Engineer: The target is a bacterial AMP-binding enzyme C-terminal domain-containing protein.

Target sequence: MFNAHPDVKRTALVGVGREPVLCVEKEPGTKSTKEELTKELLALGARHEHTRRVKTVLFHPSFPVDIRHNAKIVREKLAVWAAQRLA

Starting binder sequence: SRRELRKALIDALEDFAMAVHDMEKMAKSPADAKKALKEIRKYFNKLKKLKKKIELEEVLKNELREAIELLREVLEKFGLGKDIKEFENILN

Predicted starting complex, target first:
Amino acid sequence: MFNAHPDVKRTALVGVGREPVLCVEKEPGTKSTKEELTKELLALGARHEHTRRVKTVLFHPSFPVDIRHNAKIVREKLAVWAAQRLA
Amino acid sequence: SRRELRKALIDALEDFAMAVHDMEKMAKSPADAKKALKEIRKYFNKLKKLKKKIELEEVLKNELREAIELLREVLEKFGLGKDIKEFENILN
């Protein structure tokens, strides 16, 4: 759903405490600002019951991935990173 | 306030790192790289000003180091390796 946005390379939804946090890797060379993309992604999430609780968007320059599994996102590292950002 | 300064520092670091990643992916020539470097300097100068006001947490310092390492690789690719010194000095 969030990955359908043309300025988004990939996303991951992680938990920080009891809150869902959307982590975003922006597509290189696109013109949307972080602020514009945040507004659009939060609006998109609000349209669906499963993502309506998402109130926080964080931008990671390049997601940690497992090189052995061809770019599988390392969610544990991303969750730790998100928690540190929000602390 | 410290909370506001920390947020601004994080925003500047993100802008810097994202601009470096954009350069790595999009630049096809030394001219492209020089143009991208102008934007990178803009964000870096903002980061330098904020770093004077608030200490860089170790996690953020590591992220800054990683972004600068990538910038070095890209600059060297286009024969602009001499330009990295101004960025590396922030890590001292």

Analyst: All the structures and binding outcomes here are computed predictions, not measurements.

Engineer: In the binder's third helix, Leu60 only grazes target Arg85. Where does L60F stand relative to the starting design?

Analyst: Level in predicted binding, so the parent stays. Phe60 rests against target Trp81, Gln84 and Arg85, but contacts shift elsewhere: binder Asp11, for instance, trades its salt bridge with target Lys34 for one with Arg85. The gains and losses may cancel.

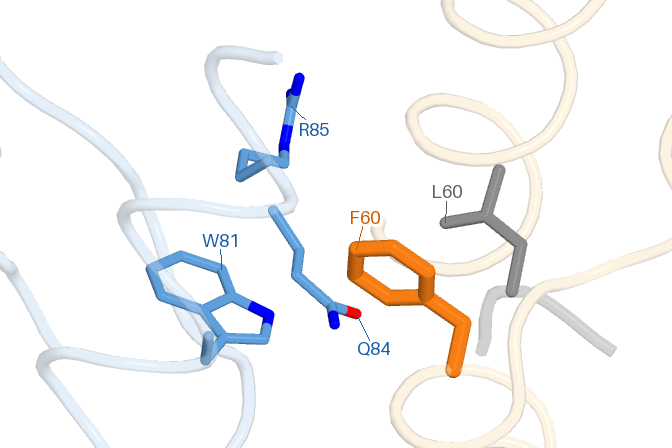
L60F beside target Trp81, Gln84 and Arg85, with the old side chain gray, the new one orange and target residues blue. Only one of the repeated predictions is pictured each time, with dashes for its possible hydrogen bonds; only those that persist from model to model count as bonds in the text.

Engineer: Glu14, in the first helix, forms salt bridges with target Lys34 and Arg85. Is E14D likely to make the binder stickier?

Analyst: Yes, it is predicted to be stickier and becomes the parent. Asp14 keeps only the Arg85 bridge, while binder Asp11 loses its bridge to target Lys34 and binder Met18 leaves target Lys26. The shorter acid may hold Arg85 with less flexibility, though the contacts alone don't explain the gain.

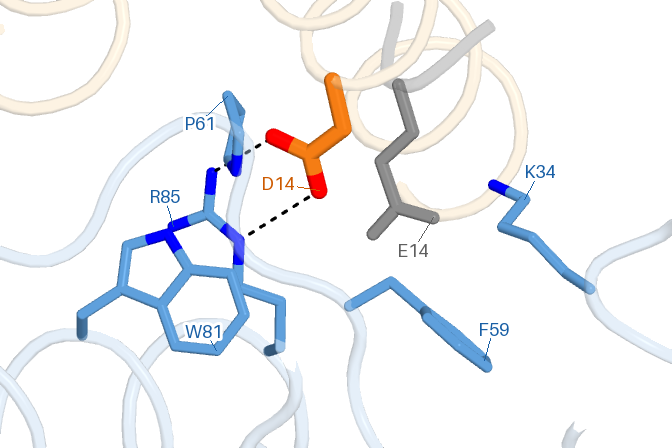
E14D with target Lys34, Phe59, Pro61, Trp81 and Arg85.

Engineer: Ala17 sits against target Pro61, and Glu57, in a binder loop, brushes target Gln84. Should A17W with E57H count as a gain of binding?

Analyst: No, the prediction is a large loss, and the pair is dropped. The mutant has no reliable placement on the target. Tryptophan may be too bulky for alanine's spot, but either replacement could be responsible.

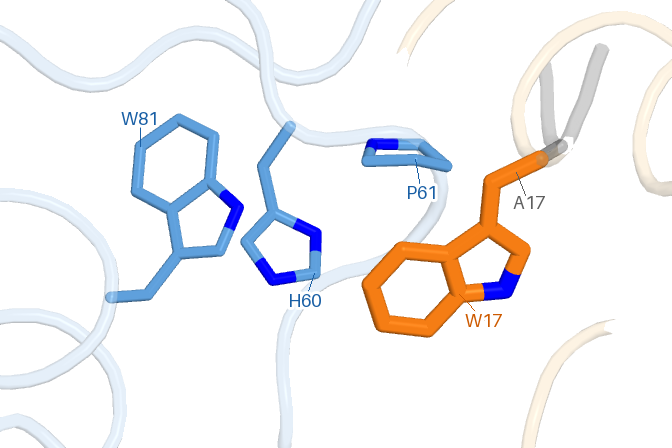
A17W near target His60, Pro61 and Trp81.

Engineer: Met18, in the first helix, also lies against target Pro61. How does M18I compare with the parent?

Analyst: It comes out ahead in predicted binding and is carried forward. Ile18 keeps the Pro61 contact. Farther along the helix, Asp22 gains a hydrogen bond to the backbone of target Gly29, and Met26 settles against that glycine. A compact, branched side chain may seat the helix better.

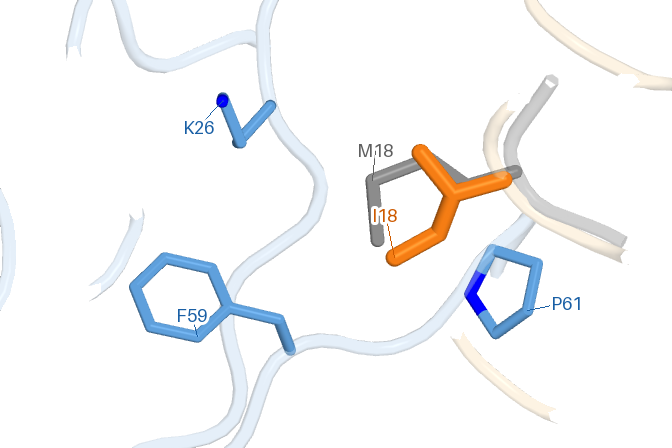
M18I with target Lys26, Phe59 and Pro61.

Engineer: Back at Ala17, which touches target Pro61, would A17I make the binder stickier?

Analyst: No, likely less sticky, so alanine stays. Ile17 still meets Pro61, and binder Glu57 gains a hydrogen bond to target Gln84, but the contacts with target Gly29 disappear. The extra bulk may nudge the helix away from that loop.

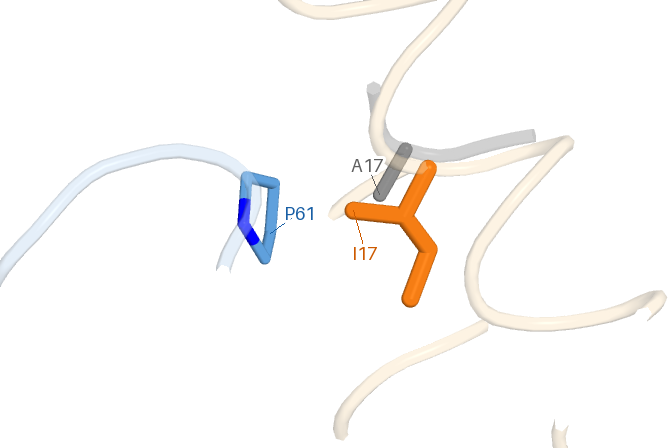
A17I beside target Pro61.

Engineer: Besides Ala17 on target Pro61, there is Glu63 in the third helix, salt-bridged to target Arg85. Does A17M with E63I gain binding?

Analyst: No, it is predicted to lose a great deal, and no dependable bound arrangement emerges. Crowding at Pro61 and removal of the charge facing Arg85 are both plausible causes, and this mutant can't separate them.

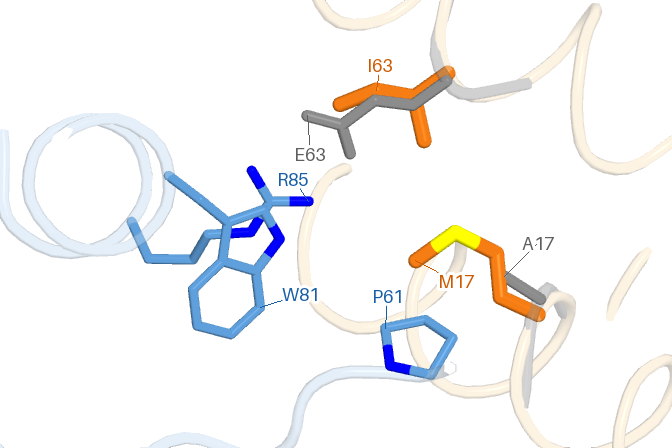
E63I and A17M laid onto the parent's pose, with target Pro61, Trp81 and Arg85.

Engineer: The binder's own Lys34, in its second helix, makes no lasting contact with the target. Where does K34R land?

Analyst: Level with the parent in predicted binding, and it isn't kept. Arginine finds no steady partner either. Exchanging positive side chains away from the interface probably changes little.

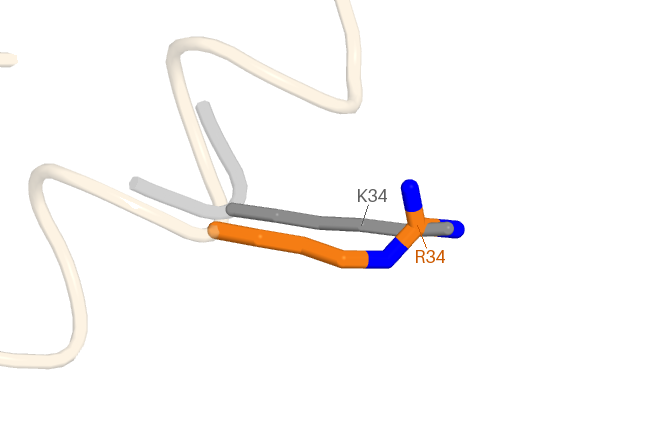
Binder replacement K34R, with no target residue near enough to draw.

Engineer: In the first helix, Ile10 leans on target Arg85, while Lys25 touches target Pro28 and sits near the like charge of target Lys9. Is I10T with K25E stickier?

Analyst: No, it is expected to be less sticky, and the parent stands. Binder Glu25 keeps the Pro28 contact and bridges to Lys9, but now lies near the target's own Glu25, exchanging one repulsion for another. Thr10 only skims target Gln84 and Arg85. Hydrogen bonds appear to target Ala87 and Gln84, while the Gly29 contacts vanish. Either replacement could account for the decline.

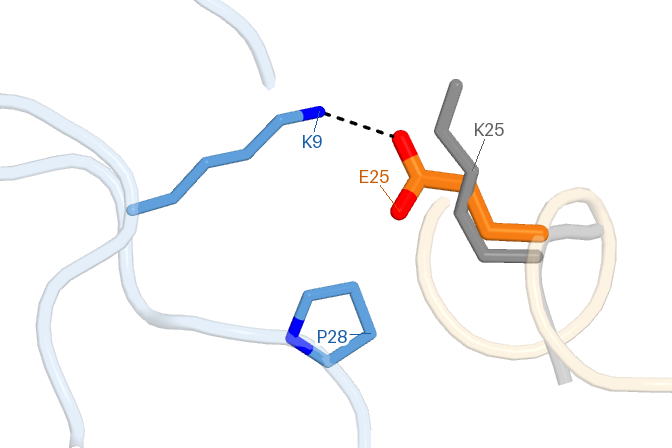
K25E with target Lys9 and Pro28.

Engineer: His21, in the first helix, rests on target Pro61 and Ser62. Is H21Y a gain-of-binding mutant?

Analyst: No, it loses predicted binding, so histidine stays. Tyr21 touches the same residues, leaving the loss unexplained by contacts. The smaller ring may simply fit this loop better.

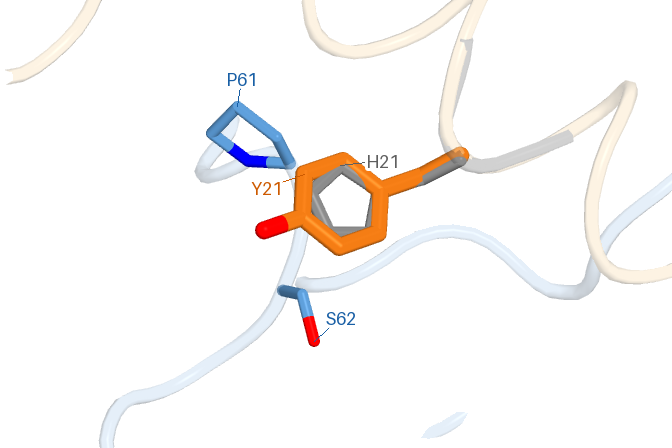
H21Y against target Pro61 and Ser62.

Engineer: What about replacing Glu63 alone, with its salt bridge to target Arg85? Where does E63L stand?

Analyst: Far behind the parent in predicted binding, with no trustworthy docked position. Leucine is about as large as glutamate but cannot pair with arginine's charge, which suggests the salt bridge matters.

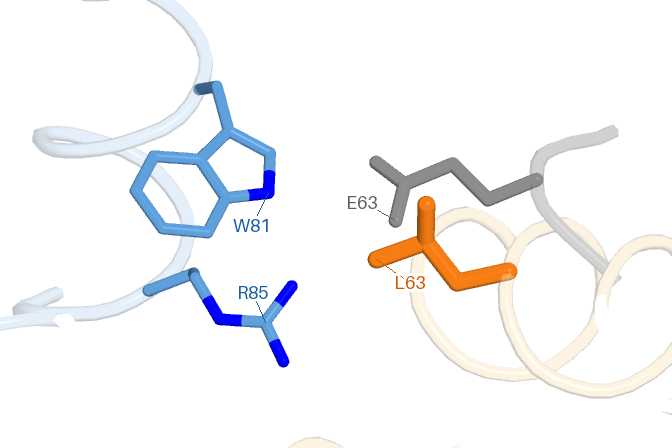
E63L near target Trp81 and Arg85.

Engineer: E63G removes that same Arg85-bridging side chain altogether. Is it likely to be stickier?

Analyst: No, likely far less sticky, and Glu63 is retained. Gly63 has no sustained contact with the target. Glycine can also loosen a helix, but what it shares with leucine and isoleucine here is the missing negative charge, the simplest explanation for all three.

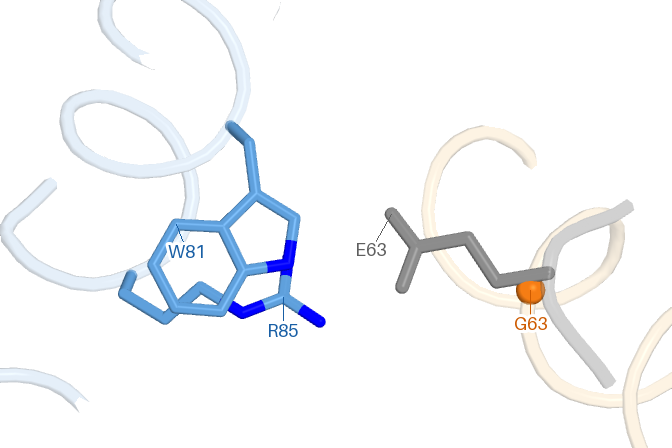
E63G near target Trp81 and Arg85.

Engineer: Arg6, early in the first helix, hydrogen-bonds to the backbone of target Gln84. Does R6T gain binding?

Analyst: No, the model predicts a large loss, so arginine stays. Thr6 makes no steady contact with the target. It is probably too short to reach the backbone at the end of the target's helix, where arginine's long, hydrogen-donating side chain is well suited.

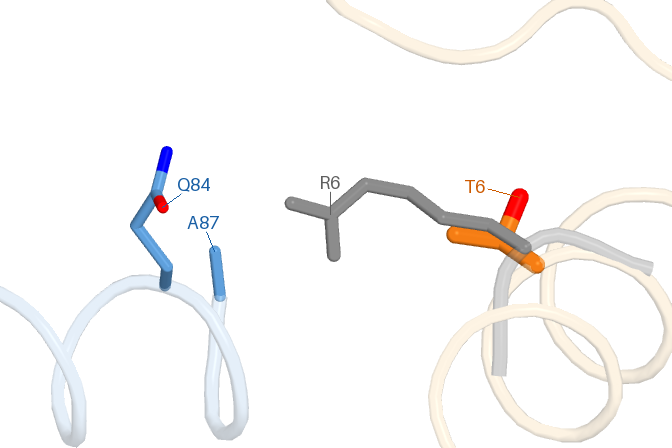
R6T with target Gln84 and Ala87.

Engineer: Ile18 now sits against target Pro61. How does its isomer compare, in I18L?

Analyst: It falls behind in predicted binding and is set aside. Leu18 still touches Pro61, so the difference may be one of shape. Isoleucine branches right next to the backbone, unlike either leucine or methionine, and that may fill this spot more snugly.

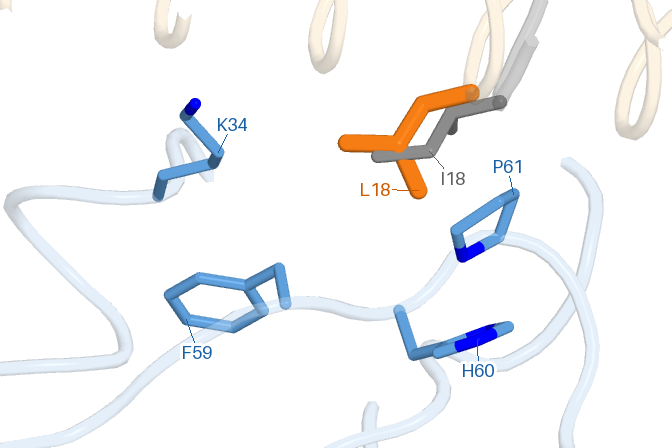
I18L among target Lys34, Phe59, His60 and Pro61.

Engineer: In the third helix, Val59 currently has no steady target contact, and Leu60 grazes target Arg85. Would V59P with L60F be stickier?

Analyst: Yes, likely stickier, and the pair goes into the parent. Pro59 lightly touches target Gln84, and Phe60 lies against Gln84 and Arg85, although binder Asp22 loosens its hold on target Pro28 and Gly29. Proline may shape the start of the helix so that the ring sits better. L60F alone was neutral, but in an earlier parent, and V59P has no solo test, so the credit belongs to the pair.

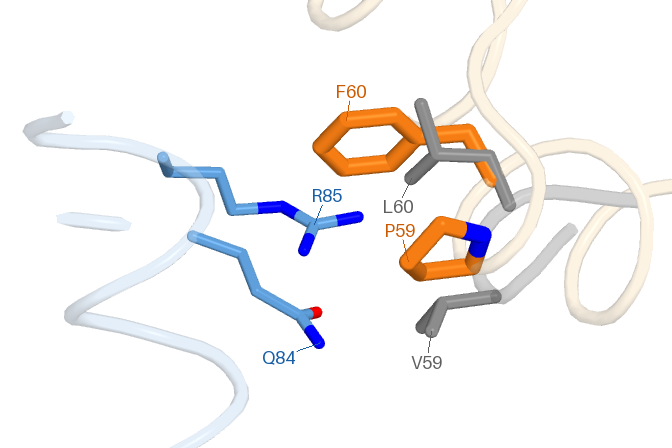
L60F and V59P with target Gln84 and Arg85.

Engineer: Met26, late in the first helix, touches target Pro28. Should M26I be considered a gain?

Analyst: No, it is neutral in predicted binding and isn't adopted. Ile26 makes the same contact, so either nonpolar side chain seems adequate against this proline.

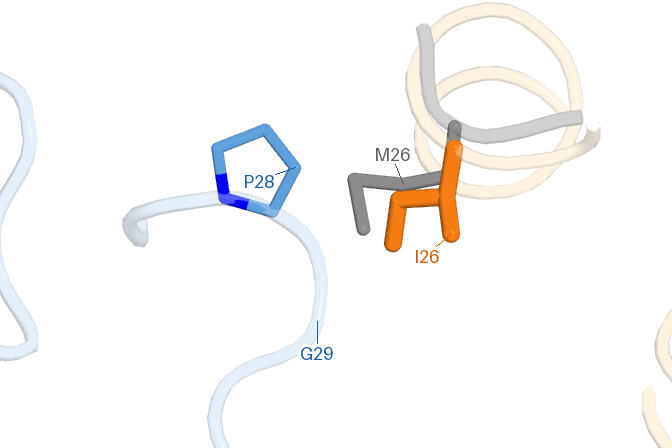
M26I beside target Pro28 and Gly29.

Engineer: Suppose M26I, at that Pro28 contact, is combined with K34R, where the binder's lysine has no steady partner. Where does that stand?

Analyst: Level again by prediction, leaving the parent unchanged. Ile26 rests on target Pro28, and binder Arg34 engages nothing consistently. There is no sign that the replacements help each other.

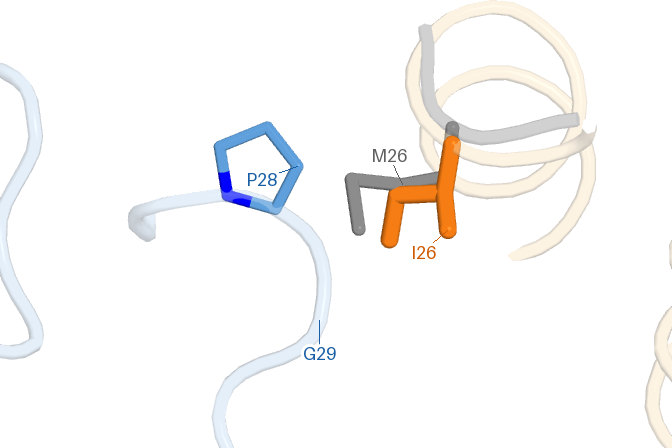
M26I in the double mutant, with target Pro28 and Gly29.

Engineer: Ile10 lies on target Arg85, and Asp22 now only brushes target Pro28 and Gly29. Does I10N with D22E make the binder stickier?

Analyst: No, it is predicted to be much less sticky and is discarded. Glu22 reaches Pro28 and hydrogen-bonds to the Gly29 backbone, and Asn10 still touches Arg85. However, binder Ile18 loses a contact with target Phe59, and binder Phe60 comes away from Gln84 and Arg85. Both mutants with a polar residue at position 10 fare worse, hinting that isoleucine suits the nonpolar stem of Arg85, but each carries a second replacement.

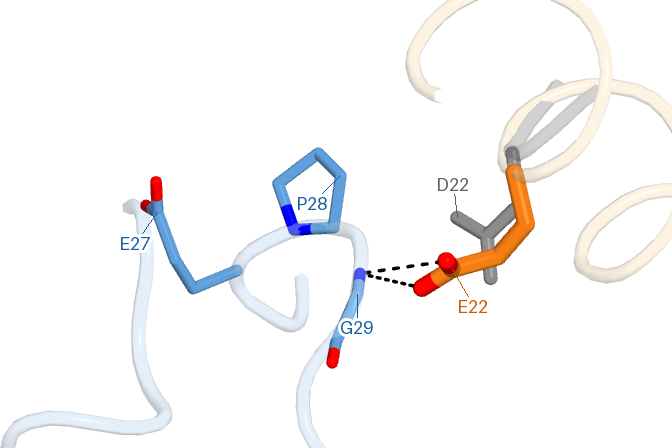
D22E with target Glu27, Pro28 and Gly29.

Engineer: Binder Lys34 still has no steady target contact. Does K34R alone gain binding in this parent?

Analyst: No, predicted binding is neutral, so lysine stays. Arg34 remains out of steady contact. Binder Ile18 slips off target Phe59, apparently at little cost.

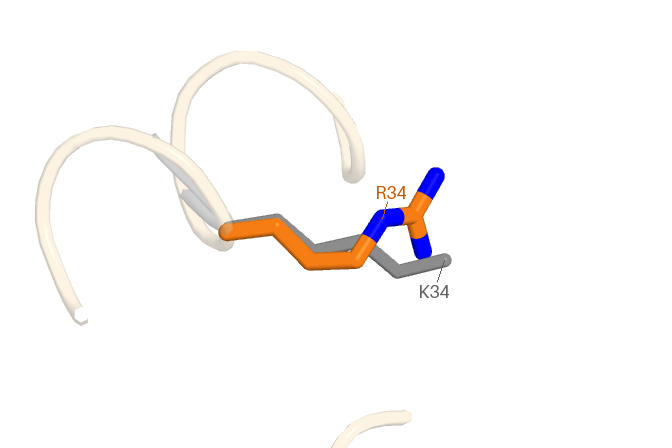
K34R on the binder, with no target residue within drawing range.

Engineer: Glu24, in the first helix, has no lasting target contact, while Met26 touches target Pro28. Where does E24K with M26I stand?

Analyst: Level in predicted binding, so the parent is kept. Ile26 preserves the Pro28 contact, and Lys24 finds no partner. The charge reversal is probably tolerated because it lies outside the interface.

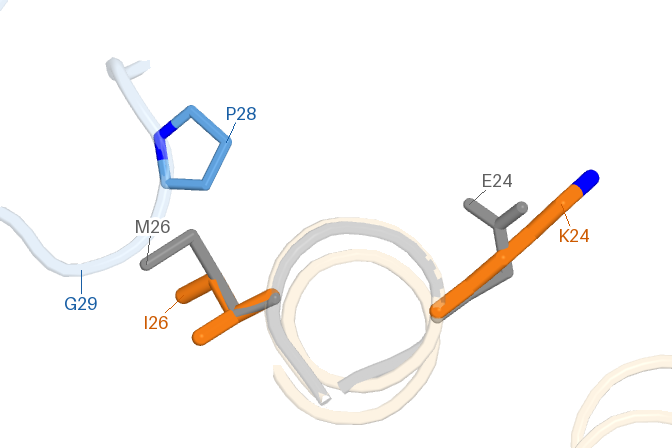
M26I and E24K, with target Pro28 and Gly29.

Engineer: Which design is best overall?

Analyst: The one carrying E14D, M18I, V59P and L60F. It is predicted to bind far better than the starting design, and its modelled interface is confident.

Final binder sequence: SRRELRKALIDALDDFAIAVHDMEKMAKSPADAKKALKEIRKYFNKLKKLKKKIELEEPFKNELREAIELLREVLEKFGLGKDIKEFENILN

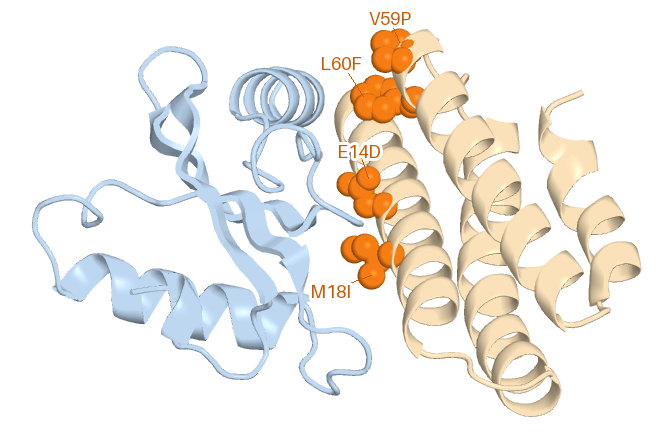
The final complex, with the target pale blue, the binder pale orange and the side chains that differ from the start as orange spheres.

Engineer: What does this target want from a binder?

Analyst: The predictions favor acids and nonpolar side chains gathered around target Arg85. Binder Asp14 and Glu63 supply the salt bridges, while Ile10 and Phe60 supply the packing, with Phe60 helping when accompanied by Pro59. Nearby, they favor a long hydrogen-bond donor, Arg6, reaching the backbone of target Gln84. Binder Arg3 also bonds to the backbone of target Ala87, and Asp15 pairs with target Lys34, though neither is tested by replacement.

Around target Pro61, they favor close fit: small Ala17, branched Ile18, which also touches target Phe59, and His21 rather than tyrosine. At target Pro28, either methionine or isoleucine serves at binder position 26. Binder Lys25 lies between target Lys9 and Glu25, so either charge there meets some repulsion. Binder positions 24 and 34 tolerate the replacements tried.

The predictions argue most strongly against removing the acid at binder position 63 or shortening Arg6. They also disfavor bulk at 17, leucine at 18 and, less certainly, a polar residue at 10.